Side-chain substitutions in a minibinder against an Akkermansia tetratricopeptide repeat protein

The target, a tetratricopeptide repeat protein from Akkermansia sp. NBRC 115031: MKIMNWNNVFACIFVAFTLPVSALSDTEPLPNFNVLKEQAEQGDMESQFQLGRCYAFGTGTEKDDKQASGWFYKAAKQGHAKAQYNLGVAYATSLGVEHNDTEARKWLLKSAQQ

The starting design, a minibinder of 79 residues: MSKKVRDAIDAFEEQVLALSPDSPAVRAMVRTLYKVAPIVSPDGDLEAVAKVGRLAIDTLEDPGRYEEPLEDFREALAA

Computed backbone of the complex, before any changes:
Amino acid sequence: MKIMNWNNVFACIFVAFTLPVSALSDTEPLPNFNVLKEQAEQGDMESQFQLGRCYAFGTGTEKDDKQASGWFYKAAKQGHAKAQYNLGVAYATSLGVEHNDTEARKWLLKSAQQ
Amino acid sequence: MSKKVRDAIDAFEEQVLALSPDSPAVRAMVRTLYKVAPIVSPDGDLEAVAKVGRLAIDTLEDPGRYEEPLEDFREALAA
Repeated sequence: MKIMNWNNVFACIFVAFTLPVSALSDTEPLPNFNVLKEQAEQGDMESQFQLGRCYAFGTGTEKDDKQASGWFYKAAKQGHAKAQYNLGVAYATSLGVEHNDTEARKWLLKSAQQ
Repeated sequence: MSKKVRDAIDAFEEQVLALSPDSPAVRAMVRTLYKVAPIVSPDGDLEAVAKVGRLAIDTLEDPGRYEEPLEDFREALAA
């Protein structure tokens, strides 16, 4: 059985999960998002990176830069190069974190060293 | 930012926008590159700039589309 890859998450973009159900907290993300979130919460580095992207682009969930950079941070600490790059960009451009060029440089150089 | 790096990014921008003139993602990637290049190369570390360019392209939906501009970018920095 093939392992689901990021291309399969592409179909999630066409589902309007962002429509509010203000009285209910049970708006369900697409199945790929729920599985990705569970794996990321268990510490899977690639899932943490992909979940961060879901929040950054609003794929299967509402766009949320703070959640995105938080998940990128968790993947970056485990050595994920693209997450390190995205975290460095987040610090350089104040996306979900307070602007900090010192942190930006540190994470960008870590990503470039891989 | 050094003139060499700025000129290299200017040429890179022209090429990637010619390939994808209406892509918000490509425009955001280029703007990000202008922002982060001086952060990684305050002392003129051109290798770091080239590697960040590769990473920036790899965040896009179809990175292979920009392989030729990326190679030209790397060569411009190495010249």

The site lay on helices of the target and combined a largely nonpolar surface with two charged residues, Asp101 and Arg105. From helix 2 of the binder, Thr32 rested on target Val89, Lys35 on Ala92, Val36 on Leu108, and Val40 on Leu108 and Leu109, while Ile39 lay against Ala92, Asp101, Ala104 and Arg105. In the binder's next loop, Pro42 met target Arg105. From helix 3, Lys51 touched target Ala112, Leu55 touched Tyr85 and Ser111, and Thr59 also reached Tyr85.

All structures and effects on binding described here were computational judgments of a modelled interface, and none was measured.

1. The substitution P42E replaced the binder's loop proline, which lay against target Arg105. In silico, it raised affinity over that of the starting design, and the variant became the current lead. The binder shifted, and both Glu42 and its neighbour Asp43 formed salt bridges with Arg105. The gain may have come from the added charge, or from a loop that could present Asp43 better once freed of the rigid proline.

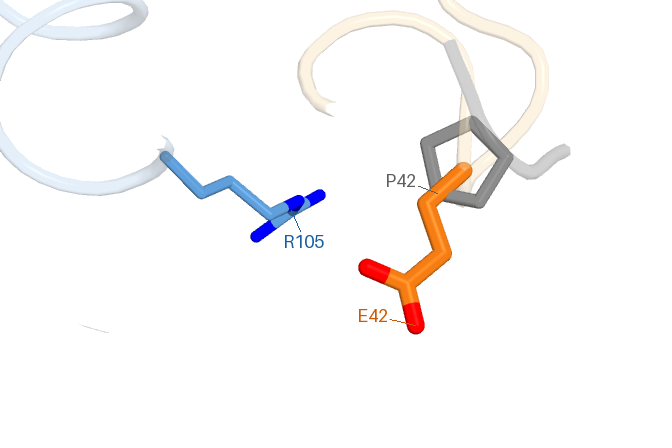
P42E beside target Arg105, with the old side chain in gray, the new one in orange and the target residue in blue. These views use one predicted model apiece and draw its polar contacts as dashes; the discussion ignores those that don't recur across predictions.

2. D43M exchanged the loop aspartate, now paired with target Arg105, for methionine. This seemed to diminish predicted affinity greatly, and the current lead was kept. In the altered pose, Met43 found no lasting contact with the target. An uncharged side chain cannot form a salt bridge, so the loss of that pairing was the likely cause.

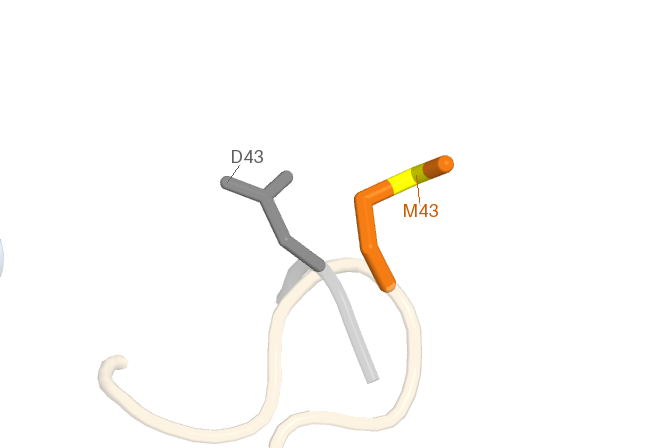
D43M, with the old binder superposed on the new pose and no target residue near enough to be drawn.

3. A48L enlarged an alanine in binder helix 3 that only grazed target Leu109 and Ala112. When it was introduced, the computed verdict for binding was impairment, and the variant was set aside. Leu48 settled against Leu109, but the binder moved. Its Lys35 passed from target Ala92 to Thr93, Val40 traded contact with Leu109 for a backbone hydrogen bond to Arg105, and Glu42 lost its salt bridge. The leucine's packing apparently did not repay these rearrangements.

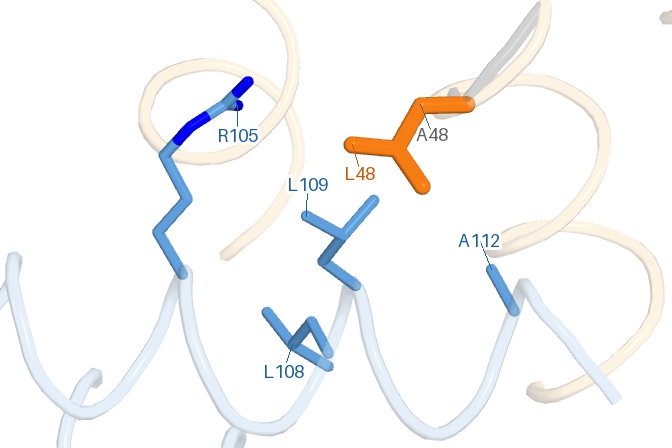
A48L among target Arg105, Leu108, Leu109 and Ala112, with the old binder superposed on the new pose.

4. E42R reversed the charge of the loop glutamate that was paired with target Arg105. The predicted change in binding was essentially none, and the current lead retained Glu42. After a shift in pose, Arg42 merely brushed Arg105. The salt bridge from position 42 therefore appeared dispensable, which suggested that the earlier gain owed more to removing proline and engaging binder Asp43.

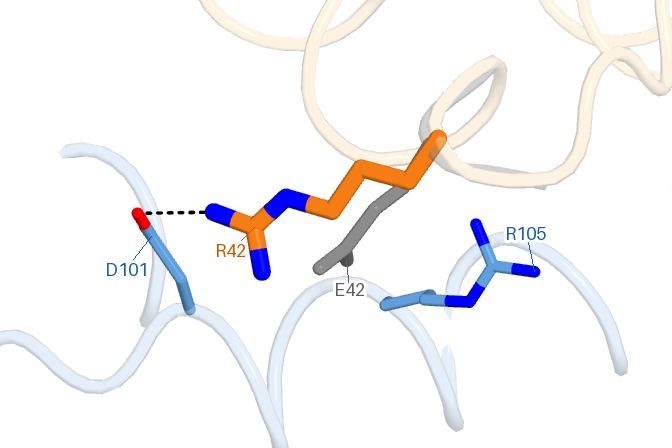
E42R near target Asp101 and Arg105, with the old binder overlaid on the new pose.

5. This variant combined E42R with K51F, replacing both the glutamate paired with target Arg105 and a helix 3 lysine resting on target Ala112. In silico, the pair lowered affinity sharply and was not adopted. Arg42 formed a salt bridge with target Asp101, and Phe51 lay against Ser111 and Ala112. As the binder moved, its Val40 gained a backbone hydrogen bond to Arg105 and its Lys35 left Ala92. Since E42R alone had been tolerated, the bulky phenylalanine was probably responsible, by itself or together with the arginine.

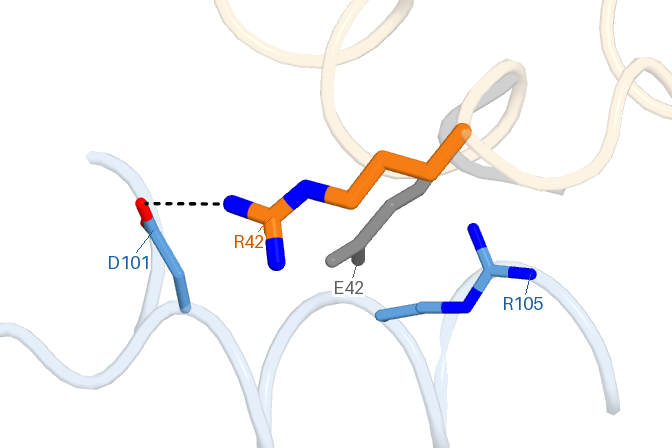
E42R in the double variant, near target Asp101 and Arg105, with the old binder overlaid on the new pose.

6. A56S added a hydroxyl group to a helix 3 alanine that scarcely reached target Tyr85. It seemed to leave predicted affinity intact, and the current lead was unchanged. The pose adjusted, and Ser56 made fuller contact with the tyrosine. A small polar side chain could apparently be accommodated here without contributing much.

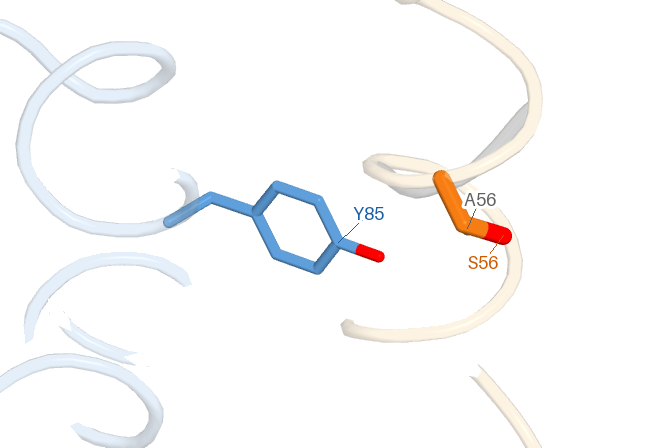
A56S beside target Tyr85, with the old binder aligned to the new pose.

7. I39V and D43L were made together. Binder Ile39 had contacted target Ala92, Asp101, Ala104 and Arg105, with a backbone hydrogen bond to the last, and Asp43 had paired with the same arginine. With both introduced, the computed verdict was severe impairment, and neither was kept. The variant could not be placed reliably on the target, so no new contacts could be assigned. Losing the aspartate might have sufficed, as D43M suggested, and the cost of shortening the isoleucine could not be separated.

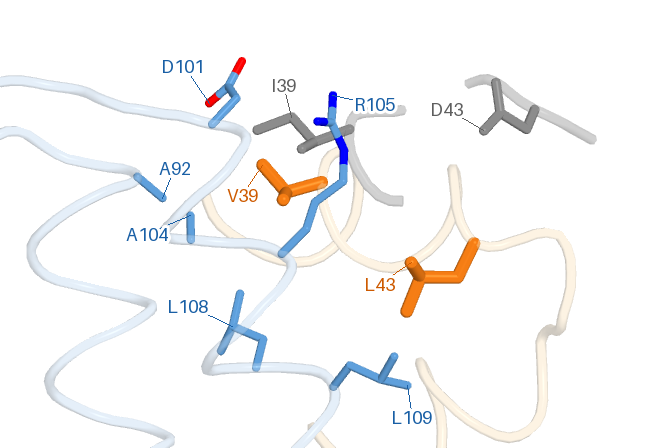
I39V and D43L with target Ala92, Asp101, Ala104, Arg105, Leu108 and Leu109.

8. V52A trimmed a helix 3 valine that, in the current lead, lay against target Tyr85. The predicted change in binding was a large decrease, and the valine stayed. The binder shifted, with Ala52 hardly reaching the tyrosine. The valine's two methyl groups had probably supplied nonpolar packing that helped seat the helix against the aromatic side chain.

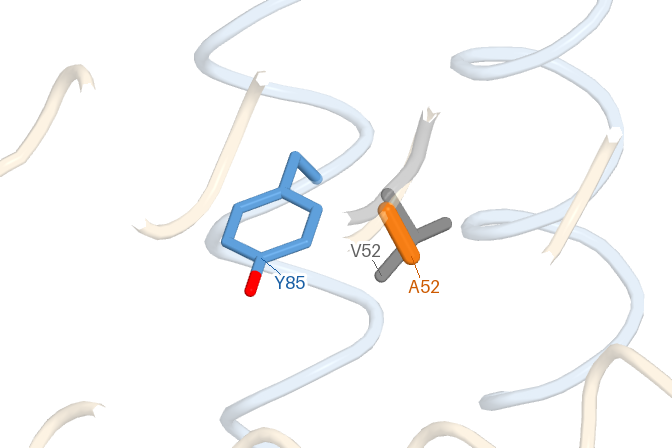
V52A beside target Tyr85, with the old binder superposed on the new pose.

9. V40I added one carbon to the helix 2 valine that rested on target Leu108 and Leu109. In silico, affinity was about the same, and the substitution was not carried forward. Although the pose moved, Ile40 touched the same two leucines. Either branched, nonpolar side chain seemed adequate for this hydrophobic patch.

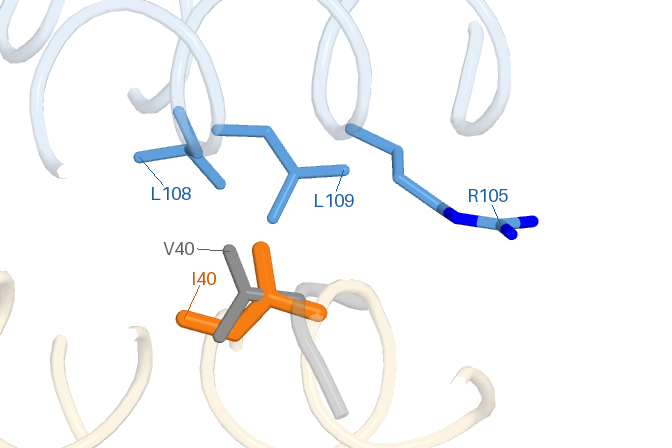
V40I with target Arg105, Leu108 and Leu109, the old binder overlaid on the new pose.

10. I39T was paired with K51Q, altering the isoleucine set among target Ala92, Asp101, Ala104 and Arg105 and the lysine on target Ala112. Together they seemed to diminish predicted affinity greatly, and the current lead stood. Thr39 kept only its packing and backbone hydrogen bond with Arg105, whereas Gln51 still met Ala112. In the shifted binder, Val40 left target Leu109 and Lys35 gained Thr93. The lost contacts pointed toward the smaller, more polar threonine, although neither substitution was tested alone.

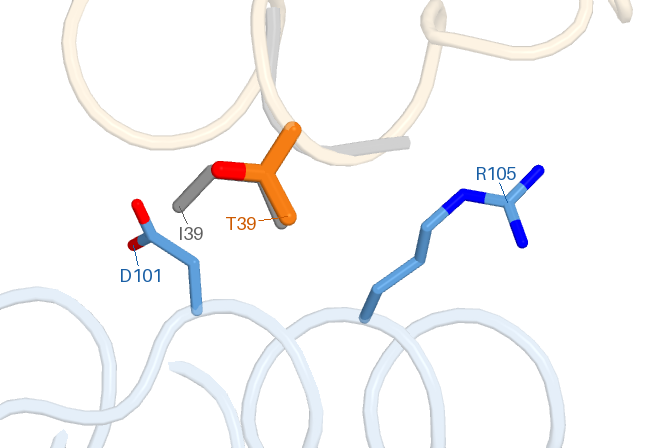
I39T near target Asp101 and Arg105, with the old binder aligned to the new pose.

11. E42D shortened the acidic side chain paired with target Arg105, while A56F enlarged the alanine at the edge of target Tyr85. When both were introduced, the modelled verdict was severe impairment, and the variant was dropped. Asp42 only skimmed Arg105, and Phe56 lay against Tyr85. The binder moved, parting its Lys51 from target Ala112 and its Val40 from Leu109, though Val40 gained a backbone hydrogen bond to Arg105. Because position 42 had previously lost its salt bridge without penalty, displacement by the phenyl ring was the likelier, though unproven, explanation.

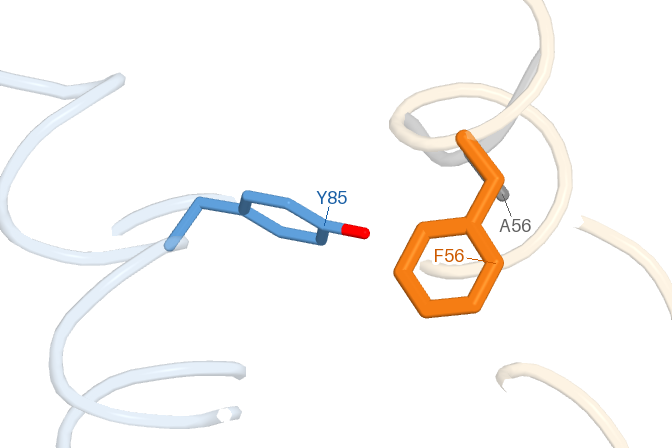
A56F beside target Tyr85, with the old binder superposed on the new pose.

12. K35A removed most of the helix 2 lysine that lay on target Ala92, and A56V added branching to the alanine near target Tyr85. The predicted change in binding was a large decrease, so neither was retained. In the new pose, Ala35 just grazed target Thr93, Val56 made only marginal contact with Tyr85, and binder Glu42 lost its salt bridge to Arg105. Lost packing at position 35, added bulk at position 56, or both could have been responsible.

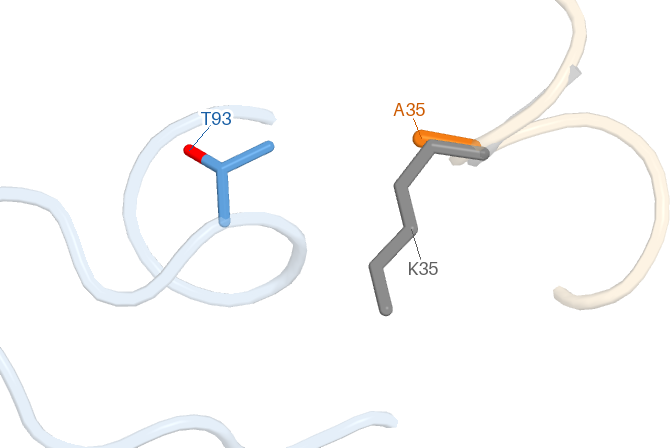
K35A near target Thr93, with the old binder overlaid on the new pose.

13. K35F put an aromatic ring in place of the same lysine on target Ala92. In silico, it lowered affinity sharply, and the lysine was kept. The binder shifted, and Phe35 met target Thr93 instead. A lysine can pack through its flexible hydrocarbon chain while leaving its charge in water, an arrangement that a rigid ring presumably could not reproduce.

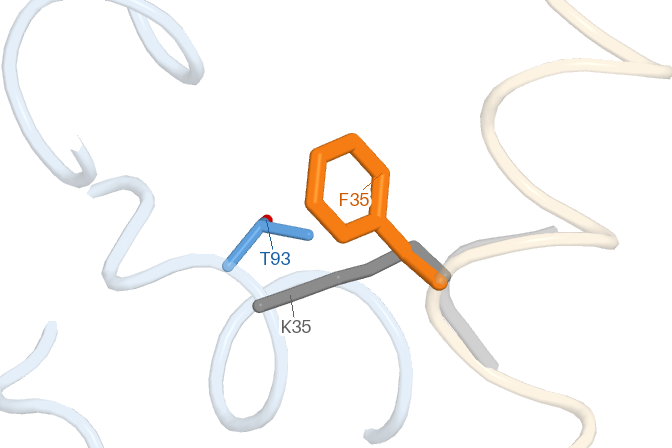
K35F near target Thr93, with the old binder aligned to the new pose.

14. K51A cut the helix 3 lysine on target Ala112 back to a methyl group. It seemed to leave predicted affinity intact and did not displace the current lead. Despite a change in pose, Ala51 still touched Ala112. Neither the length nor the charge of the lysine appeared necessary for this contact.

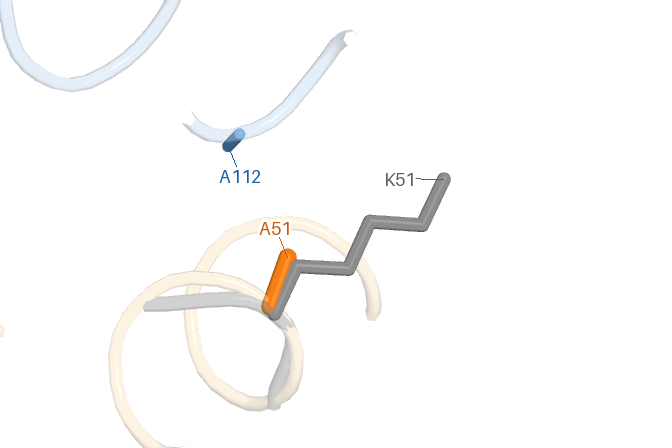
K51A beside target Ala112, with the old binder superposed on the new pose.

15. D45N neutralized a loop aspartate that had no stable target contact, and A48W replaced the alanine that grazed target Leu109 and Ala112. With both introduced, the computed verdict was improvement, and this variant became the current lead. The pose shifted, and Trp48 spread across target Leu109, Ala112 and Gln113, while Asn45 still had no steady partner. The broad, flat indole plausibly covered surface that leucine at this position had not, although a contribution from D45N could not be excluded.

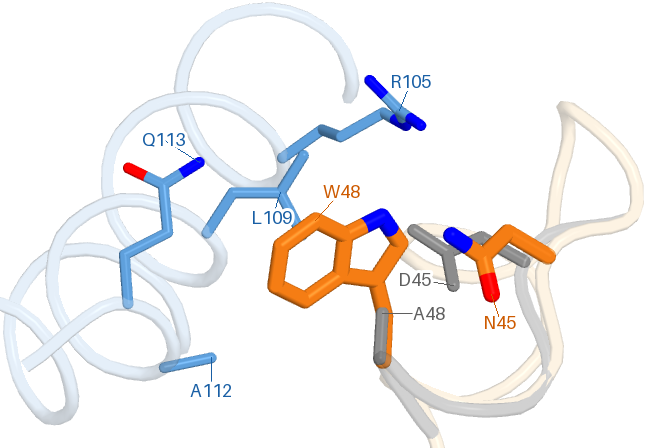
A48W and D45N with target Arg105, Leu109, Ala112 and Gln113, the old binder overlaid on the new pose.

16. V36T exchanged a methyl for a hydroxyl group in the helix 2 valine on target Leu108. The predicted change in binding was negligible, and the current lead kept its valine. Thr36 maintained the contact through a shift in pose. The two residues are similar in shape, which may have mattered more here than polarity.

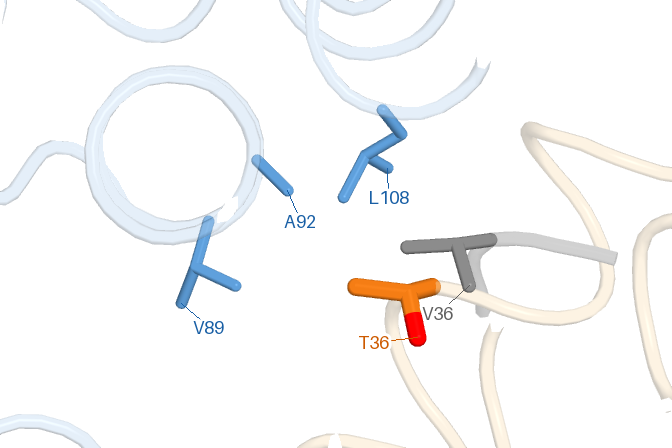
V36T among target Val89, Ala92 and Leu108.

17. L55F enlarged the helix 3 leucine that, in the current lead, touched target Tyr85, Ser111 and Ala112. In silico, it lowered affinity greatly and was not adopted. Phe55 retained Tyr85 and Ser111 and reached target Ala81 and Lys82, but gave up Ala112. The binder also moved, and its Ile39 lost target Ala92. The ring probably gained its new contacts at the expense of the fit elsewhere.

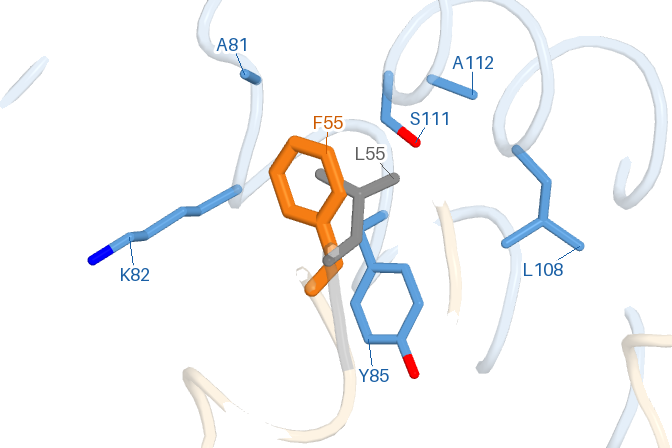
L55F among target Ala81, Lys82, Tyr85, Leu108, Ser111 and Ala112.

18. L55F was combined with A79Q, changing both the leucine on target Tyr85, Ser111 and Ala112 and the binder's terminal alanine, which had no persistent target contact. The pair seemed to diminish predicted affinity greatly, and the current lead remained. In a shifted pose, Phe55 again met target Ala81, Lys82, Tyr85 and Ser111, while Gln79 found no steady partner. The terminal substitution evidently failed to offset the phenylalanine.

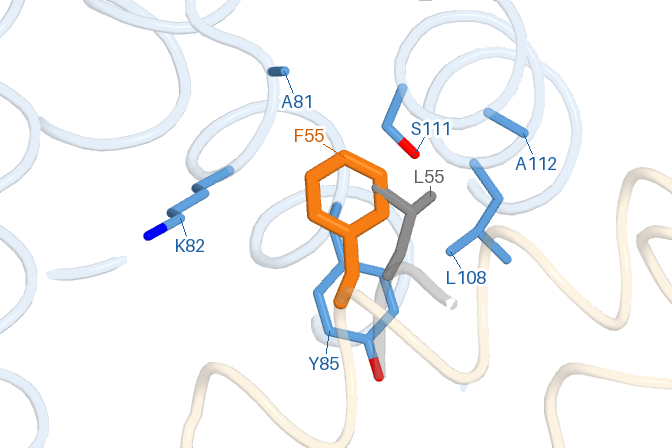
L55F in the double variant, among target Ala81, Lys82, Tyr85, Leu108, Ser111 and Ala112.

The best design overall carried P42E, D45N and A48W. It was predicted to bind better than the starting design, and its interface was modelled with confidence.

Its sequence: MSKKVRDAIDAFEEQVLALSPDSPAVRAMVRTLYKVAPIVSEDGNLEWVAKVGRLAIDTLEDPGRYEEPLEDFREALAA

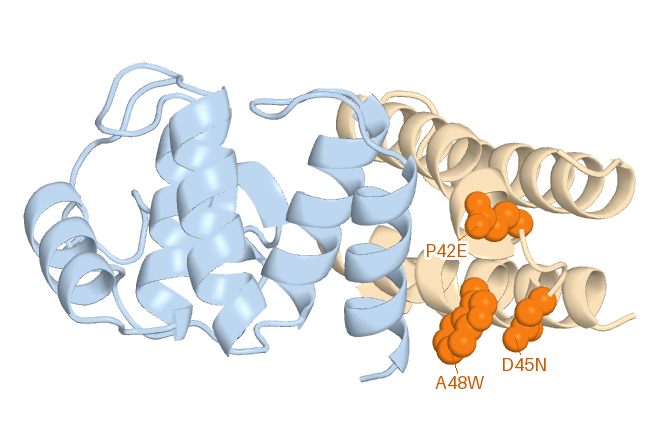
The whole final complex, with the target in pale blue, the binder in pale orange and the side chains that differ from the start as orange spheres.

The predictions favored a binder with two closely fitted, largely nonpolar helical faces and an acidic loop beside target Arg105. In that loop, Asp43 appeared to supply the important salt bridge, while at position 42 glutamate did better than proline and arginine did about as well as glutamate. On helix 2, the preferred residues were a flexible Lys35 on target Ala92 and Ile39 between Ala92 and Arg105, although the isoleucine was only ever changed in double variants. Compact branched side chains served over target Leu108 and Leu109, with valine or threonine at binder position 36 and valine or isoleucine at 40. On helix 3, the predictions favored aliphatic Val52 and Leu55 against target Tyr85 and, in company with Asn45, a broad Trp48 across target Leu109, Ala112 and Gln113. Small residues sufficed at binder positions 51 and 56, and the contacts made by Thr32 and Thr59 went untested.

The predictions disfavored a nonpolar residue at binder position 43, alanine at 52, leucine at 48, and phenylalanine at 35 or 55. Phenylalanine at 51 and phenylalanine or valine at 56 were also suspect, on the weaker evidence of double variants. Added bulk accompanied a predicted gain only where it covered more of the target while leaving the established contacts in place.